# Paired replacements in a nanobody against YhbY

Target, the ribosome assembly RNA-binding protein YhbY from Bacillota: MMLTKKEKNQLKKAATNLKPVVLIGKDGITQNVIQSIQQVIKKQELIKISILKTYSGLEKEELAELLASVTSSEVVFIIGRTIILYKKNKEINAYGTN

Starting nanobody: QVQLVESGGSLVQPGGSLRLSCAASGRTDILTTMGWFRQAPGKEREFVAAIFLYGSTINYADSAKGRFTLSRDNTKNTVYLQMNSLKPDDTAVYYCAAADFNGRLRRADDAAYWGQGTQVTVSS

Folding the sequences together gives this model.
Amino acid sequence: MMLTKKEKNQLKKAATNLKPVVLIGKDGITQNVIQSIQQVIKKQELIKISILKTYSGLEKEELAELLASVTSSEVVFIIGRTIILYKKNKEINAYGTN
Amino acid sequence: QVQLVESGGSLVQPGGSLRLSCAASGRTDILTTMGWFRQAPGKEREFVAAIFLYGSTINYADSAKGRFTLSRDNTKNTVYLQMNSLKPDDTAVYYCAAADFNGRLRRADDAAYWGQGTQVTVSS
């Protein structure tokens, strides 16, 4: 399940006004963080994750790849200290992706 | 709950080659990085190489660059260290190590899991 370039550009624009729903702090990725992402992304499909300055683990690109893998989602965009994840919910499909 | 088992350590002549294997079992889904450290007699464990399991990033210690190659099996939780042009200074116990979700694997303190070690001896 891969987003096209057009779909990623659409989702990047839509993500501009999103508020972060999950924060990654000094404790890093915990089971609670993973479960929170899984629950929120199921309903919102497109979410913003913020990496706090207290986090000192993986590089942001590695962190994004890990989060996408363990939540079965796709990385849309990384900017500054934020990661945008997308997971289509067929019953919602608010962003109109295939 | 993760076990790491090394194999492949042996006696080899200078200039020779050796391939080490490390198989991970148990809760391997929590691992982010696997790699190798080594410990020569009277020295502390030192980093050799590590691979990020959710991408393609591999990091090598300066002493390993150009001579050692780290790789992994796509379908098994196994990493390999191919060691070429071996020198007596490479003699050590080689330890497989792994980090969980929040770990880089650069220093021994980063490792959440260790294997028992495999002896590599380079001697004529």
């Amino acid at each position: 399940m891969m987003l096209t370039k057009k779909e990623k550009n659409q989702l990047k624009k839509a993500a501009t006004n999103l508020k972060p729903v999950v924060l990654i702090g000094k404790d890093g990725i915990t089971q609670n963080v993973i479960q929170s992402i899984q629950q929120v992304i199921k309903k919102q499909e497109l979410i913003k994750i913020s990496i706090l300055k207290t986090y000192s683990g993986l590089e942001k690109e590695e962190l994004a790849e890990l989060l996408a893998s363990v939540t079965s989602s796709e990385v849309v965009f990384i900017i500054g200290r934020t990661i945008i994840l997308y997971k289509k919910n067929k019953e919602i499909n608010a962003y109109g992706t295939n | 709950q993760v076990q790491l088992v090394e194999s492949g350590g042996s006696l080899v002549q200078p200039g020779g080659s050796l391939r080490l294997s490390c198989a991970a079992s148990g809760r391997t889904d929590i691992l982010t990085t696997m790699g190798w450290f080594r410990q020569a007699p009277g020295k502390e464990r030192e980093f050799v190489a590590a691979i990020f399991l959710y991408g393609s990033t591999i990091n090598y210690a300066d002493s390993a660059k150009g001579r050692f190659t780290l790789s992994r099996d796509n379908t098994k939780n196994t990493v390999y260290l191919q060691m070429n042009s071996l020198k007596p200074d490479d003699t050590a116990v080689y330890y497989c190590a792994a980090a969980d979700f929040n770990g880089r694997l650069r220093r021994a303190d980063d490792a959440a899991y260790w294997g028992q070690g495999t002896q590599v001896t380079v001697s004529s």

The target site combines helix residues Q31, I34, E62, E65, L66, S69 and V70 with loop residues D27, G28, I29, Y55, G57 and L58, placing hydrophobic side chains beside acidic ones. Numbering is sequential along each chain and follows no antibody scheme. All structures and effects on binding here are computed estimates, not measurements.

## T to A at position 32, F to L at position 101

This mutant ranks better than the starting nanobody and becomes the baseline. In CDR1, A32 only grazes target L66, which threonine pressed against. In CDR3, L101 keeps target L66 and trades V70 for I29. Smaller side chains may fit this hydrophobic patch better, though neither replacement is tested alone.

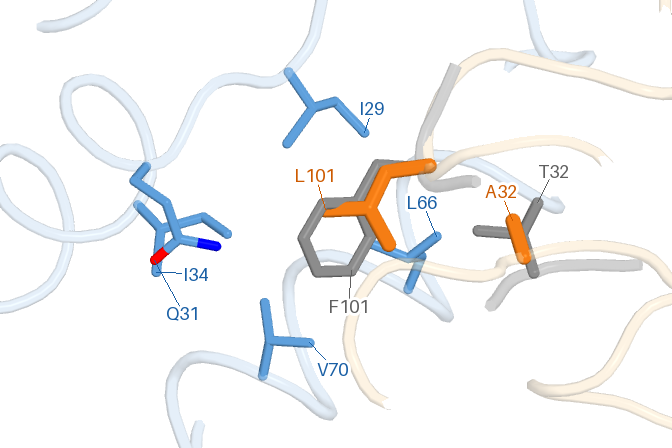
T to A at position 32 and F to L at position 101, with old side chains gray, new ones orange, and target I29, Q31, I34, L66 and V70 blue. These views use one predicted model apiece and draw its polar contacts as dashes; the text follows the consensus of the predictions, so the two can differ.

## Y to F at position 54, N to S at position 102

Predicted affinity is far lower. In the baseline, Y54 of CDR2 covers target L66, S69 and V70, while N102 of CDR3 meets target G28 and I29, hydrogen bonding to the I29 backbone. The mutant cannot be placed reliably; the missing tyrosine hydroxyl or serine's shorter reach could be responsible.

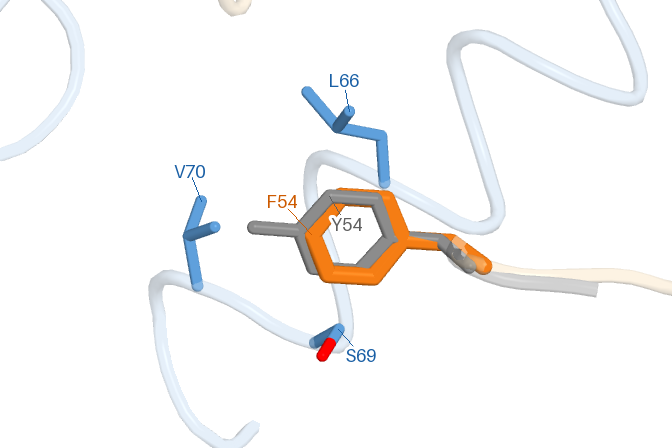
Y to F at position 54, with target L66, S69 and V70.

## F to Y at position 52, L to R at position 101

The pair is expected to reduce affinity. Baseline F52, in CDR2, rests against target L58, E62 and L66, and binder L101 against target I29 and L66. The new arrangement is uncertain, but arginine would bring charge into a hydrophobic patch.

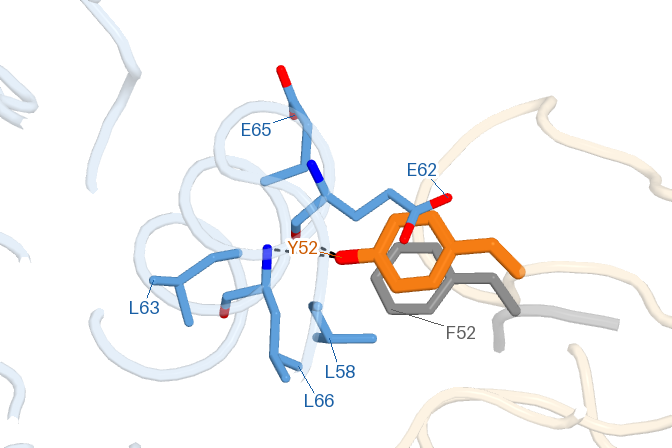
F to Y at position 52, with target L58, E62, L63, E65 and L66.

## T to D at position 33, T to S at position 57

These replacements are predicted to stabilize the complex, and both carry forward. CDR1 position 33 has no consistent target contact before or after, and CDR2 position 57 still just brushes target E62. Binder F52 loses target L66, and binder R104 loses a salt bridge to target E59. The contacts do not explain the gain.

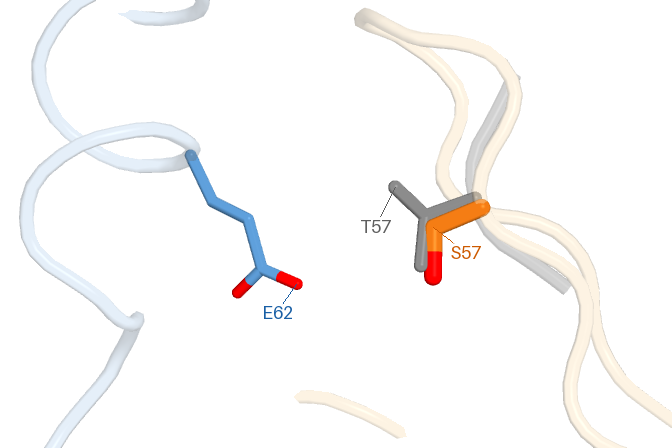
T to S at position 57, with target E62.

## Y to R at position 54, R to Q at position 104

The mutant ranks far worse and has no dependable pose. Baseline R104, in CDR3, lies along target L58 and forms a salt bridge with target E62, which neutral glutamine cannot do. Arginine at 54 also removes the ring covering target L66 and V70. Either loss could matter.

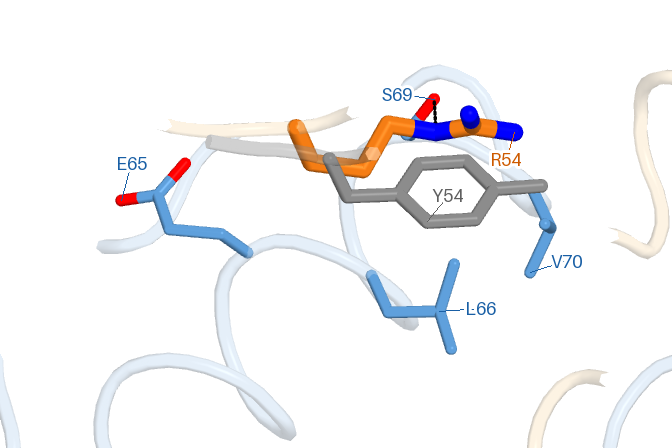
Y to R at position 54, with target E65, L66, S69 and V70.

## F to V at position 52, L to I at position 101

Predicted affinity falls steeply, and the binding geometry is unresolved. Valine may be too short to reach target L58 and E62 as binder F52 does. Isoleucine branches nearer the backbone than leucine and may fit target I29 and L66 less well.

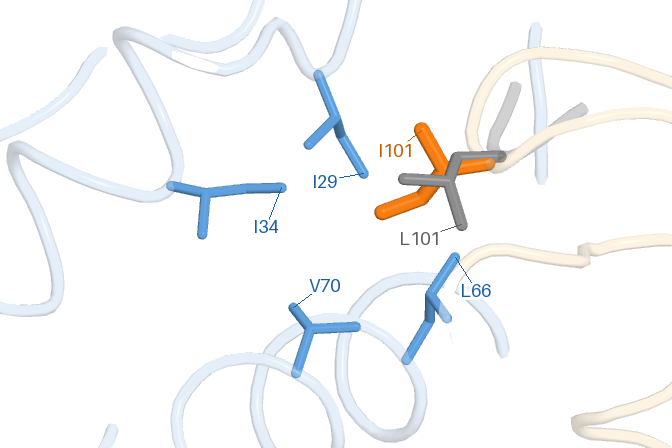
L to I at position 101, with target I29, I34, L66 and V70.

## F to Y at position 52, R to H at position 104

This pair is predicted to destabilize the complex greatly. Both new residues keep contact with target L58 and E62, and binder Y52 adds a hydrogen bond to the E62 backbone. Binder H104, however, offers E62 a hydrogen bond in place of the salt bridge. Losing that charge pair is a plausible cause, though tyrosine may contribute.

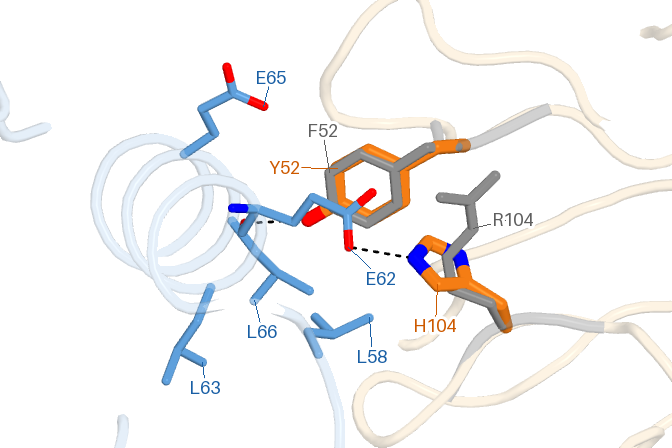
F to Y at position 52 and R to H at position 104, with target L58, E62, L63, E65 and L66.

## F to K at position 52, G to Y at position 55

Much lower affinity is expected, and no clear pose emerges. Lysine might complement target E62, but it removes the ring lying against target L58. In CDR2, tyrosine adds bulk where glycine only skimmed target E65, possibly straining the loop.

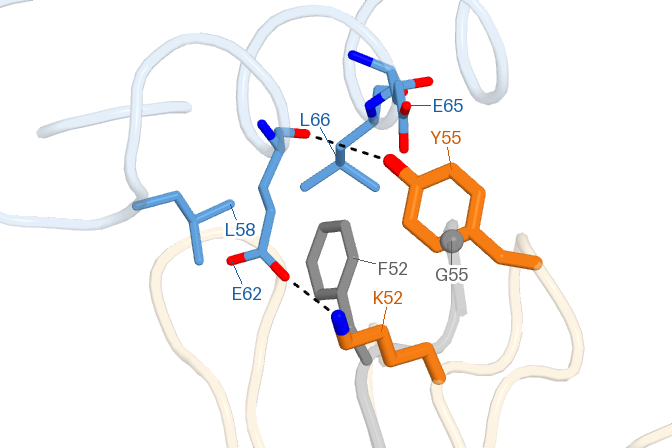
F to K at position 52 and G to Y at position 55, with target L58, E62, E65 and L66.

## Y to R at position 54, N to H at position 102

This combination ranks far below the baseline. Binder R54 loses target L66 and V70 and hardly reaches S69. Binder H102 loses target G28 and I29, including the backbone hydrogen bond. New contacts, from binder A32 to target L66 and from binder F52 and L53 to target E65, apparently cannot compensate.

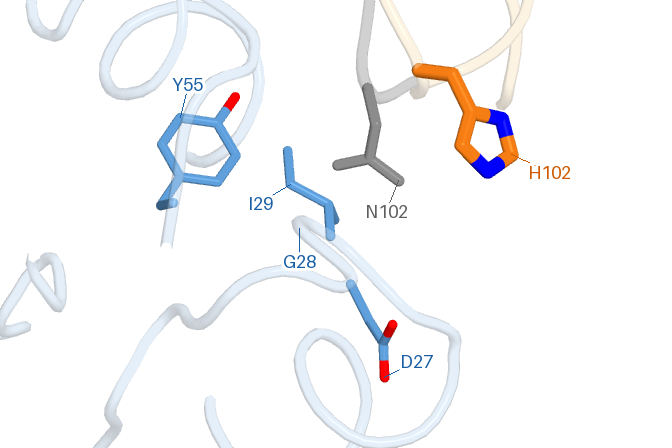
N to H at position 102, with target D27, G28, I29 and Y55.

## I to S at position 30, G to R at position 103

Predicted affinity is higher, making this the new baseline. CDR1 position 30 has no stable target contact either way, and R103 in CDR3 grazes target L58 as glycine did. Elsewhere, binder F52 regains target L66, and binder N102 adds a hydrogen bond to target Y55. The benefit may be indirect, perhaps through a stiffer CDR3.

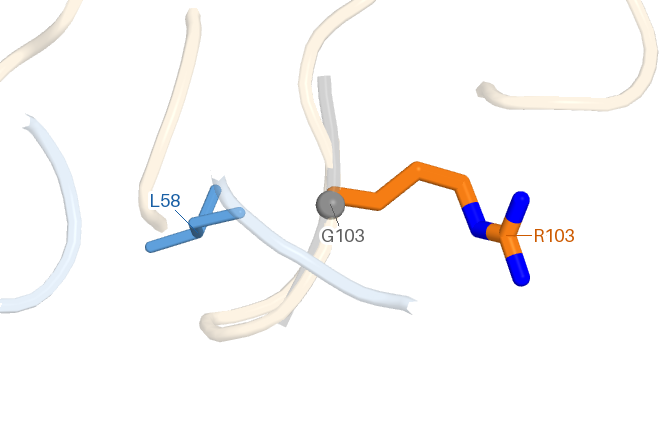
G to R at position 103, with target L58.

## F to Y at position 52, Y to R at position 54

The replacements are expected to reduce affinity sharply. In the baseline, these CDR2 rings share target L66 and together extend from target L58 to V70. The mutant's placement is uncertain, but adding a hydroxyl and a charge probably disrupts this largely nonpolar contact.

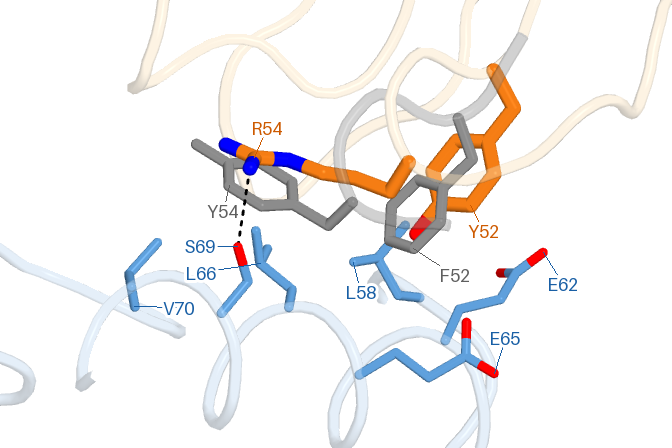
F to Y at position 52 and Y to R at position 54, with target L58, E62, E65, L66, S69 and V70.

## L to D at position 101, R to F at position 104

A far less stable complex is predicted, without a trustworthy pose. Aspartate would put a charge where leucine meets target L66, and phenylalanine cannot keep the salt bridge to target E62. Both seem chemically mismatched to their partners.

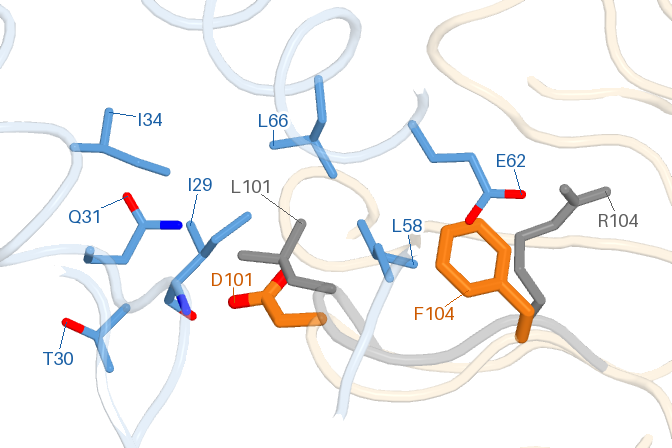
L to D at position 101 and R to F at position 104, overlaid on the baseline pose with target I29, T30, Q31, I34, L58, E62 and L66.

## S to I at position 30, A to V at position 32

This CDR1 mutant ranks worse. The restored I30 brushes target Q31, while V32, like alanine, makes only slight contact with target L66. Binder F52 loses target L66, so extra bulk in CDR1 may shift the neighboring loop.

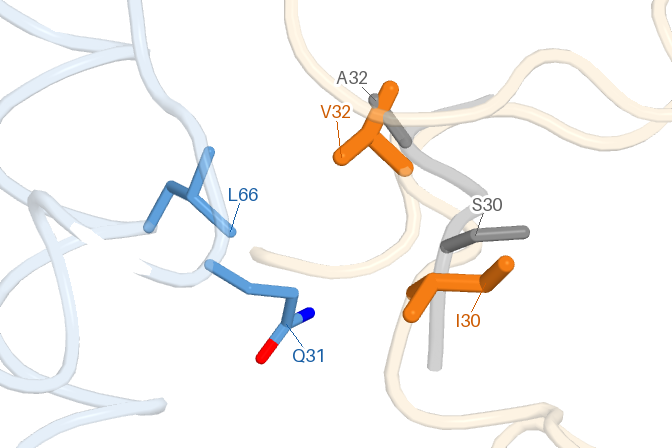
S to I at position 30 and A to V at position 32, with target Q31 and L66.

## G to E at position 55, R to I at position 104

Computed affinity is much lower, and the mutant's contacts cannot be assigned. Glutamate could be repelled by target E65, which glycine skimmed, and isoleucine cannot form arginine's salt bridge with target E62. Both make the binder more negative beside an acidic surface.

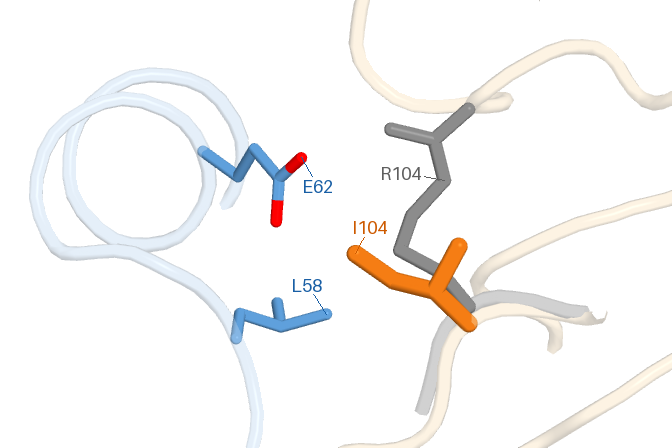
R to I at position 104, overlaid on the baseline pose with target L58 and E62.

## Y to L at position 54, L to W at position 101

The pair ranks far worse. Binder W101 extends beyond target L66 to I29, I34 and V70. However, binder L54 keeps target L66 but gives up S69 and V70, and binder F52 loses L66. Tryptophan may crowd out CDR2, or leucine may simply substitute poorly for tyrosine.

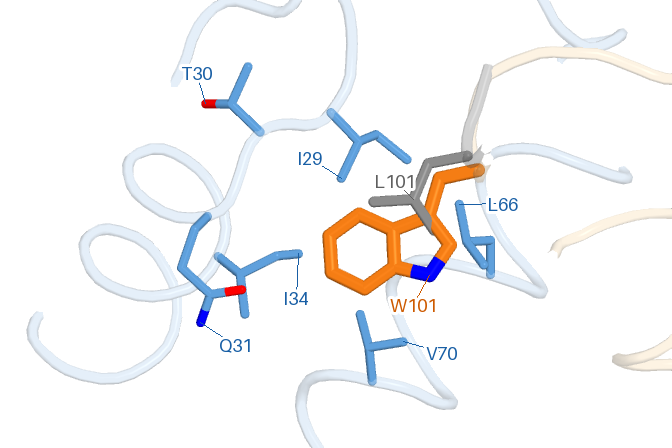
L to W at position 101, with target I29, T30, Q31, I34, L66 and V70.

## R to K at position 27, G to Q at position 55

These replacements are predicted to destabilize the complex. In CDR1, K27 loses arginine's faint contact with target Q31. Binder Q55 meets target E65 more fully than glycine, and binder L101 gains target I29. The contacts leave the decline unexplained, although CDR2 may need glycine's backbone freedom.

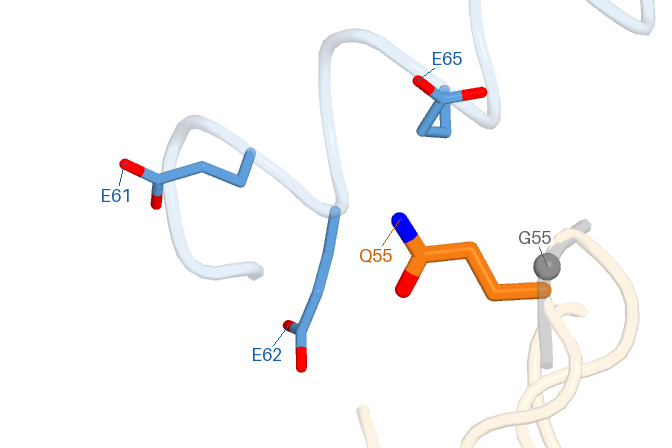
G to Q at position 55, with target E61, E62 and E65.

## N to G at position 102, R to P at position 103

Expected affinity drops greatly, and no reliable pose remains. Glycine lacks the amide with which binder N102 can hydrogen bond to target I29 and Y55. Proline replaces an arginine that only grazed target L58, but it may distort CDR3.

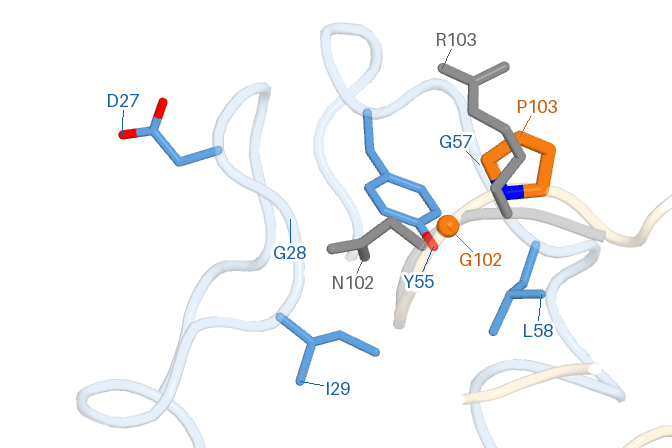
N to G at position 102 and R to P at position 103, with target D27, G28, I29, Y55, G57 and L58.

## The final design

The best design is the last baseline, which ranks far better than the start. It carries I to S at position 30, T to A at 32, T to D at 33, T to S at 57, F to L at 101 and G to R at 103.

Final sequence: QVQLVESGGSLVQPGGSLRLSCAASGRTDSLADMGWFRQAPGKEREFVAAIFLYGSSINYADSAKGRFTLSRDNTKNTVYLQMNSLKPDDTAVYYCAAADLNRRLRRADDAAYWGQGTQVTVSS

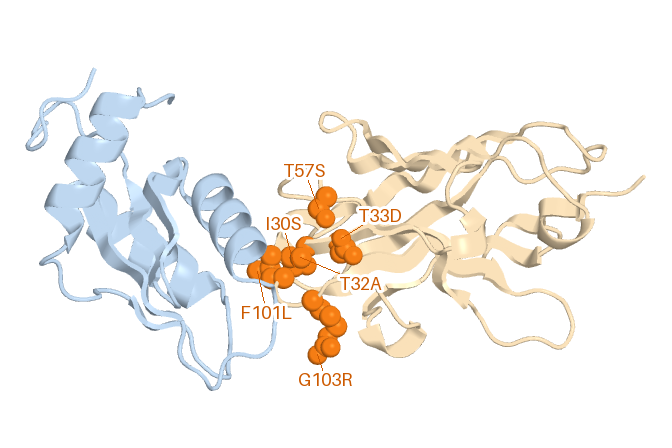
The final complex, with the target pale blue, the binder pale orange and side chains that differ from the start as orange spheres.

## What the predictions favor

Binder positions 52, 54, 101, 102 and 104 carry the confidently modelled interface. Because replacements come in pairs, individual preferences are inferences.

Around target L66, the predictions favor a hydrophobic cluster: phenylalanine at 52, reaching target L58 and E62; tyrosine at 54, reaching target S69 and V70; and a medium-sized leucine at 101. They also favor asparagine at 102, for hydrogen bonds to target Y55 and the I29 backbone, and arginine at 104, for the salt bridge to target E62. Small residues at binder positions 30 and 32 and glycine at 55 appear to support this arrangement.

The predictions argue against charge in the hydrophobic cluster, loss of either CDR2 ring, and replacement of binder N102 or R104. Extra contacts elsewhere do not rescue the mutants that give up these interactions.